Nanobody design against a Novosphingobium ATPase

The target is an ATPase from Novosphingobium, possibly a single domain of the full protein.

Target sequence: MPVIVTHGLKGGAGTTFIAAHIAMALSEAGADVTVLTTTQRDTMPLHFGLQPAMSLPSLFAPAEDAVLAAGIDLRSLTTAPEDNDFVPALRDLGFLETGQDKVMVIDVPASEFAFARRVVPHASANVCVINAAPDTLALMPQVLDEASPENIASTSFVINALDETRRLSRHSSAFIRELVGARLLGRVRLDESVPEAIAMLQPLGKYAPSSAALADVKMIGAALVPALETPGRPWVARGSNPAASSHSSSSPSRAA

Starting nanobody sequence: QVQLQESGGGLVQPGGSLRLSCAASGSIEGVYSIGWYRQAPGKQREQVATILRPRRLFYADSVKGRFTISRDNAKNTVYLQMNSLKPEDTAVYYCNAVEIDGFGEVTLSWGQGTQVTVSS

The predicted pose of the binder on its target:
Amino acid sequence: MPVIVTHGLKGGAGTTFIAAHIAMALSEAGADVTVLTTTQRDTMPLHFGLQPAMSLPSLFAPAEDAVLAAGIDLRSLTTAPEDNDFVPALRDLGFLETGQDKVMVIDVPASEFAFARRVVPHASANVCVINAAPDTLALMPQVLDEASPENIASTSFVINALDETRRLSRHSSAFIRELVGARLLGRVRLDESVPEAIAMLQPLGKYAPSSAALADVKMIGAALVPALETPGRPWVARGSNPAASSHSSSSPSRAA
Amino acid sequence: QVQLQESGGGLVQPGGSLRLSCAASGSIEGVYSIGWYRQAPGKQREQVATILRPRRLFYADSVKGRFTISRDNAKNTVYLQMNSLKPEDTAVYYCNAVEIDGFGEVTLSWGQGTQVTVSS
Repeated sequence: MPVIVTHGLKGGAGTTFIAAHIAMALSEAGADVTVLTTTQRDTMPLHFGLQPAMSLPSLFAPAEDAVLAAGIDLRSLTTAPEDNDFVPALRDLGFLETGQDKVMVIDVPASEFAFARRVVPHASANVCVINAAPDTLALMPQVLDEASPENIASTSFVINALDETRRLSRHSSAFIRELVGARLLGRVRLDESVPEAIAMLQPLGKYAPSSAALADVKMIGAALVPALETPGRPWVARGSNPAASSHSSSSPSRAA
Repeated sequence: QVQLQESGGGLVQPGGSLRLSCAASGSIEGVYSIGWYRQAPGKQREQVATILRPRRLFYADSVKGRFTISRDNAKNTVYLQMNSLKPEDTAVYYCNAVEIDGFGEVTLSWGQGTQVTVSS
């Protein structure tokens, strides 16, 4: 079962936006996707066009309580189990077993970094969301130089909300690219369509299909598809039925 | 993060009017959007009326022509004038603001709500 973790080095990087759109890209590629949030104060439903007051069901809640958006199962761990219990619980639910066709995207805020470190050893991909701010750049040696040999090579980076109209931002992004090299999955341009879609309670893809940020984050999601494959067991899209795949092209209003 | 406080709710007869106020702890000129949501018992919270930066207005279809949103930047206050009230307008009304910081992070702020009851 592939697990993708999104996290940041500090608050304010937009991890929730990146996690939501990675999940949408993987679902569009045919994965059976679950999104897990770890905070009480969560904007995740808004990225799917759902109401701001919507509470997500617990990861452990029964299927009849599920909140589905565009075929994606949205879950919350609003009361985190003791850190020692979460990874065994994931295993008991079948998320860490090989040969499962489900993908979990875990959205971890920077304030919960200790939790992210516990899950990362079990993740198929670990995506660190950053911005091009000087204080963010100052924190990057902690990720690059002190990393465990077992998991450092799997850390990938996304520069979010990059304002390419500013010289400092262009210089910072170029420096980040040289620093992390091939681990840079891409960047997402600063785009006012993102908060506009939230305020209008519409998913970004419906609100602004020509959004630069939307195009950028779709490319990041596509770049993660290879990370879902395991040696000797290719990733298999949910619903490999030819009839199911023939319904993928139209304008269903599955986003809330 | 701006703090929001609603006032002006109450009991009113059908066809009556109320004016809700949302006082913000700081300048509202810089927020990306500010407006009103409502939640009836047993229902999901829904958008009612929103002011989007720079000057776009949104109204739910169920309130168009009856409700008017406005703001007073000098007082950091947003108003919802509700006319021709119906029993279906009975709900807790919440003020909401959307802020974006210089790094593109979106933050939602909510007030505690004010009850509006429309009954004969």

The site on the target includes a glycine-rich loop (Gly12 to Gly14), a helix and loop spanning Thr43 to Ala53, and a helical stretch from Glu192 to Met200. The starting nanobody meets it with all three CDR loops and several framework residues. Every structure and outcome described here is predicted by computation, and none is measured. Substitutions are always in the binder, and each trial is compared with the working design, the best one up to that point.

1. Valine 31 to phenylalanine with serine 33 to asparagine is predicted to strengthen binding greatly. In CDR1, Ser33 only grazes target Ala199, whereas Asn33 lies against it and hydrogen-bonds to its backbone. Position 31 has no steady contact before or after, so the longer polar side chain at 33 is the likelier cause, though it is not tested alone. Both substitutions are carried forward.

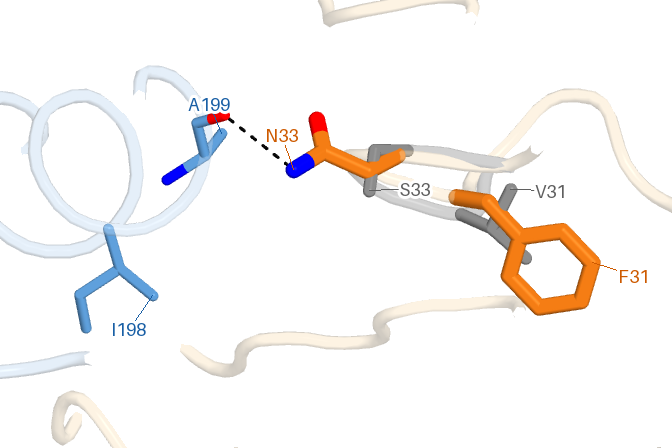
Serine 33 to asparagine and valine 31 to phenylalanine, with the old binder laid onto the new pose, old side chains gray, new ones orange, and target Ile198 and Ala199 blue. Only one of the repeated predictions is pictured each time, with dashes for its possible hydrogen bonds; a bond that most other predictions lack is treated as absent in the text.

2. Tyrosine 32 to phenylalanine with glycine 104 to serine has a large negative predicted effect. Phe32 stays against target Pro195 and Ala199 but lacks the tyrosine's hydrogen bond to Glu192. In CDR3, Ser104 presses on target Phe17, which glycine only brushed. Either the lost bond or crowding could be responsible.

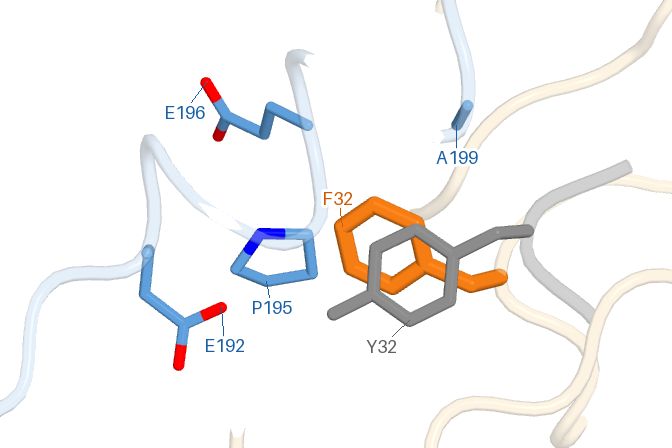
Tyrosine 32 to phenylalanine beside target Glu192, Pro195, Glu196 and Ala199.

3. Aspartate 101 to proline with leucine 108 to glycine is expected to hurt badly. No reliable complex emerges. Asp101 had little contact, but Leu108 covered target Thr43, Leu46 and Pro52. Glycine removes that hydrophobic cover, and proline may distort CDR3.

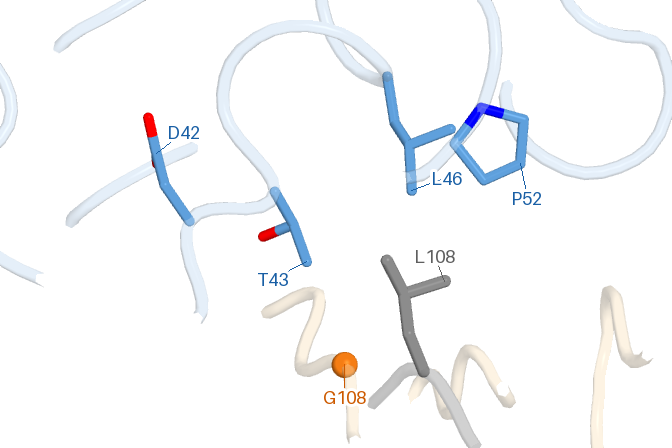
Leucine 108 to glycine with target Asp42, Thr43, Leu46 and Pro52.

4. Leucine 52 to phenylalanine with asparagine 96 to tyrosine is predicted to weaken binding. The rings turn glancing contacts into closer ones, Phe52 in CDR2 with target Ala199 and Tyr96 in CDR3 with target Pro52. However, binder Leu108 leaves target Thr43 and Leu46, suggesting that the added bulk displaces more useful packing.

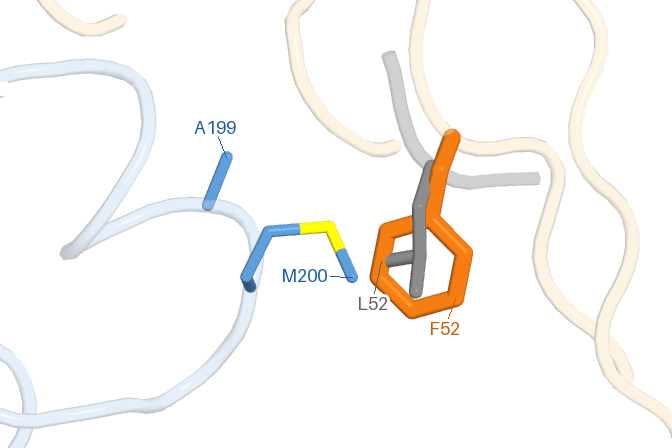
Leucine 52 to phenylalanine near target Ala199 and Met200.

5. For phenylalanine 103 to leucine with valine 106 to leucine, the predicted effect is strongly negative. Phe103 sat among target Ala13, Asn131, Asn160 and Ala161, and Val106 against target Thr43, Leu46 and Ile198. The variant cannot be placed with confidence. Both substitutions keep hydrophobic character, so shape probably matters at one or both positions.

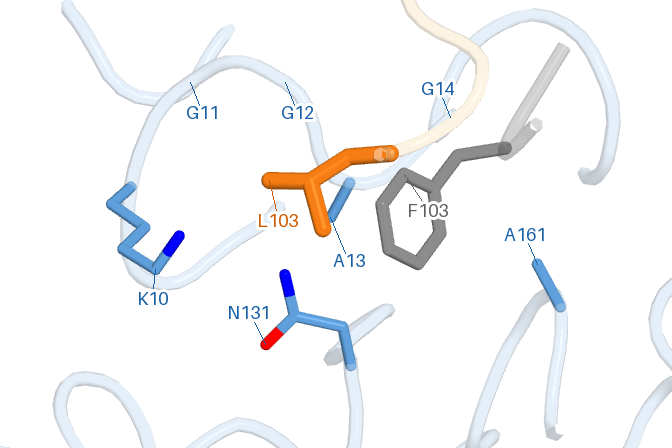
Phenylalanine 103 to leucine, laid onto the earlier design's pose, with target Lys10 to Gly14, Asn131 and Ala161.

6. Valine 98 to isoleucine with glycine 102 to valine is expected to help. Ile98 reaches target Pro52 where valine had no steady contact, and Val102 rests on target Leu190, which glycine hardly touched. The backbone of binder Gly104 also gains a hydrogen bond to target His47. Modest aliphatic additions appear to suit these nonpolar surfaces, and both join the working design.

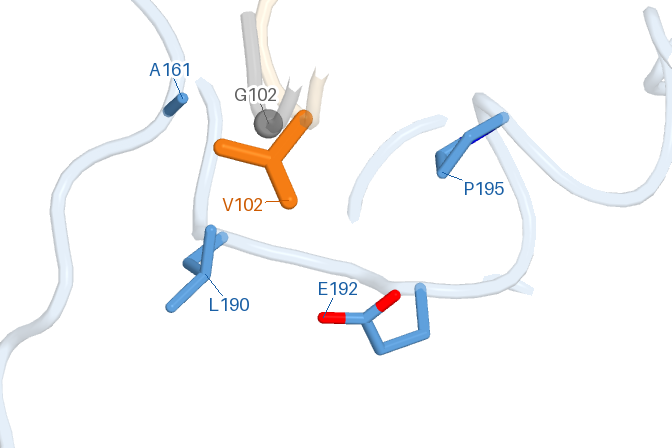
Glycine 102 to valine with target Ala161, Leu190, Glu192 and Pro195.

7. Isoleucine 100 to leucine with valine 106 to isoleucine is predicted to weaken binding sharply. Leu100 keeps the same target partners, Pro195, Ile198 and Ala199. Ile106 additionally touches target His47, which loses its hydrogen bond with binder Gly104. Crowding is possible, but these small changes do not explain so large a loss.

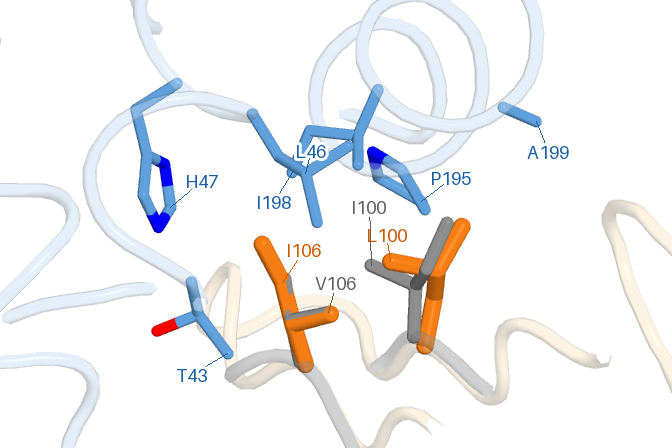
Valine 106 to isoleucine and isoleucine 100 to leucine among target Thr43, Leu46, His47, Pro195 and Ile198.

8. Isoleucine 100 to valine with glutamate 105 to aspartate leaves predicted binding about the same. Val100 keeps target Pro195 and Ile198 but gives up Ala199. Asp105 hydrogen-bonds to the target backbone at Ala13 as well as Gly14, fitting the tendency of glycine-rich loops to hold anions. The bond from binder Gly104 to target His47 disappears again, so it seems dispensable. The working design is unchanged.

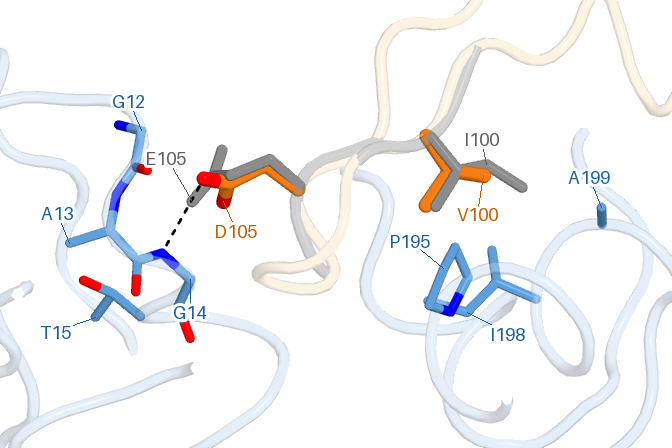
Glutamate 105 to aspartate and isoleucine 100 to valine with target Gly12 to Thr15, Pro195, Ile198 and Ala199.

9. Phenylalanine 103 to tyrosine, glycine 104 to arginine and glutamate 105 to methionine are together expected to hurt greatly. Arg104 forms a salt bridge with target Glu192, but Tyr103 loses target Ala13, Asn160 and Ala161, and Met105 lacks the acid's hydrogen bond to target Gly14. The CDR3 tip seems to be pushed out of place.

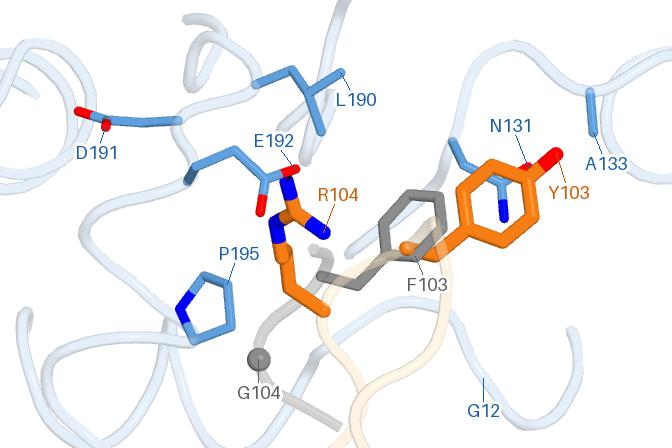
Phenylalanine 103 to tyrosine and glycine 104 to arginine with target Asn131, Ala133, Leu190, Glu192 and Pro195.

10. With glycine 104 to isoleucine and leucine 108 to glutamate, the predicted effect is large and negative. The binder has no dependable modelled position. Isoleucine may not fit where glycine approached target His47, and glutamate brings a charge to where leucine covered target Leu46 and Pro52.

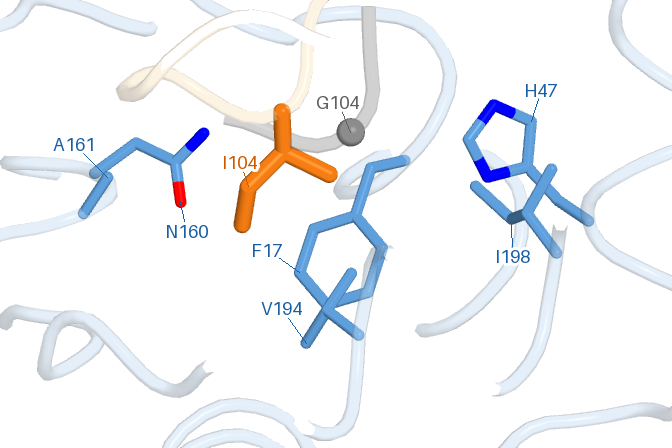
Glycine 104 to isoleucine among target Phe17, His47, Val194 and Ile198.

11. Tyrosine 32 to asparagine, valine 106 to glutamine and leucine 108 to phenylalanine are predicted to weaken binding severely. Without a trustworthy complex, only the old contacts offer clues. The trial removes a ring from target Pro195 and Ala199, introduces a polar group near target Leu46 and Ile198, and adds bulk beside it. Any of these could be costly.

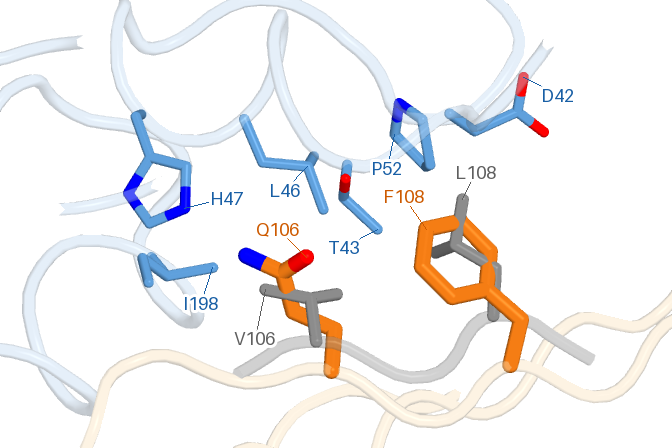
Valine 106 to glutamine and leucine 108 to phenylalanine with target Thr43, Leu46, Pro52 and Ile198.

12. Arginine 56 to serine with glutamate 105 to aspartate is expected to make little difference. Ser56 in CDR2 loses the arginine's contact with target Met200, which is apparently minor. Asp105 still hydrogen-bonds to the target loop, at Ala13 in place of Gly14. The pair is not kept.

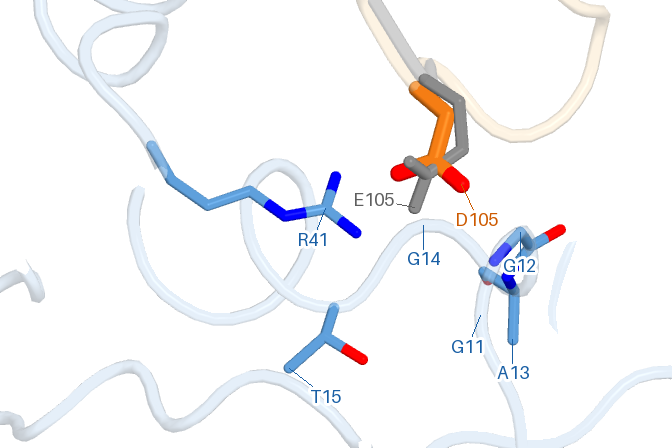
Glutamate 105 to aspartate beside target Gly11 to Thr15 and Arg41.

13. Arginine 53 to phenylalanine, isoleucine 100 to valine and glutamate 105 to aspartate have a large positive predicted effect. Arg53 in CDR2 only skimmed target Met200, whereas Phe53 lies on target Glu196 and Ala199 and forms a backbone-to-backbone hydrogen bond with Ala199. Binder Phe31 now settles on target Glu192, Pro195 and Glu196, while binder Tyr32 leaves that helix. Val100 and Asp105 behave as in trial 8, where they were neutral, so the gain points to Phe53, whose flat ring plausibly suits the exposed helix face. All three are carried forward.

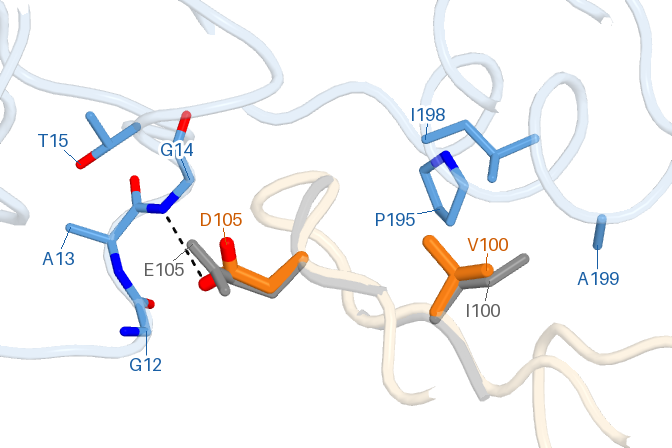
Glutamate 105 to aspartate and isoleucine 100 to valine against target Gly12 to Thr15, Pro195, Ile198 and Ala199.

14. For arginine 56 to tryptophan with valine 102 to glutamine, the predicted effect is roughly neutral. Trp56 retains the contact with target Met200, and Gln102 that with target Leu190. Both positions seem tolerant of quite different chemistry, and the working design stands.

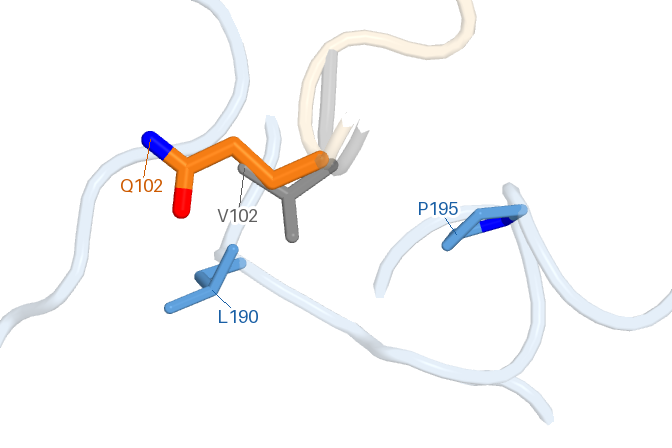
Valine 102 to glutamine near target Leu190 and Pro195.

15. Phenylalanine 31 to leucine with leucine 108 to valine is expected to hurt. Leu31 loses the ring's hold on target Glu192, Pro195 and Glu196, and binder Phe53 loses its backbone hydrogen bond. Val108 trades target Asp42, Thr43 and Leu46 for Pro52. The smaller side chains seem to lack the reach of the old ones.

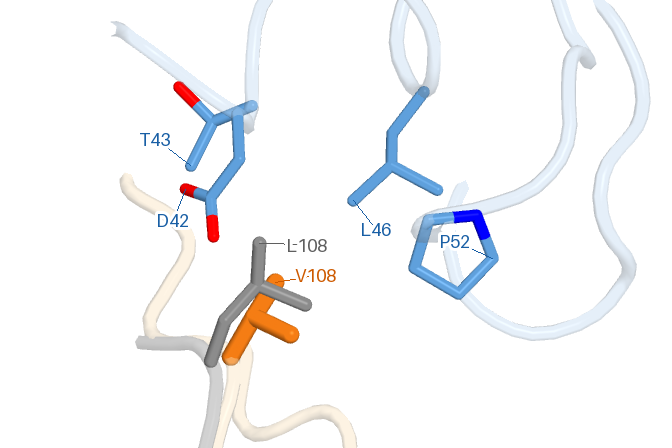
Leucine 108 to valine with target Asp42, Thr43, Leu46 and Pro52.

16. Phenylalanine 103 to tyrosine with leucine 108 to valine leaves predicted binding essentially unchanged, and neither is kept. Tyr103 preserves the phenylalanine's contacts, suggesting that its displacement in trial 9 came from the neighbouring substitutions. Val108 scarcely reaches target Thr43 and Leu46, at little apparent cost, which makes Leu31 the likelier problem in trial 15.

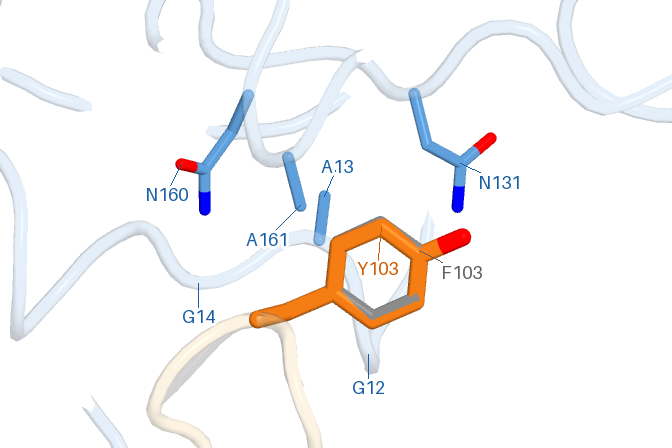
Phenylalanine 103 to tyrosine among target Gly12 to Gly14, Asn131, Asn160 and Ala161.

The best design overall comes from trial 13. It differs from the start by Phe31, Asn33, Phe53, Ile98, Val100, Val102 and Asp105, has a confidently modelled interface, and is predicted to bind far better.

Final sequence: QVQLQESGGGLVQPGGSLRLSCAASGSIEGFYNIGWYRQAPGKQREQVATILFPRRLFYADSVKGRFTISRDNAKNTVYLQMNSLKPEDTAVYYCNAIEVDVFGDVTLSWGQGTQVTVSS

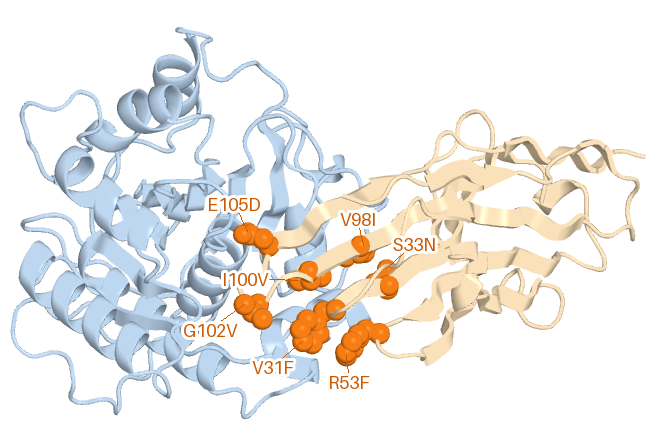
The whole final complex, with the target pale blue, the binder pale orange, and side chains that differ from the start as orange spheres.

The predictions favor a binder that covers the target helix from Glu192 to Met200 with aromatic rings at binder positions 31 and 53, an asparagine at 33 bonded to the backbone of target Ala199, and valine or isoleucine at 100. At the CDR3 tip they favor phenylalanine or tyrosine at 103 beside target Asn131 and Asn160, glycine at 104, and an acid at 105 for the glycine-rich loop. The patch around target Leu46 and Pro52 suits aliphatic binder residues, namely Ile98, Val106 and leucine or valine at 108, supported by framework Tyr37 and Trp110. Binder positions 56 and 102 allow more variety.

The predictions disfavor replacing binder Gly104, enlarging Val106, removing the ring at 31 or 103, adding rings at 52 and 96 together, and placing glycine, glutamate or phenylalanine at 108. Each of these cautions is inferred from substitutions made in combination.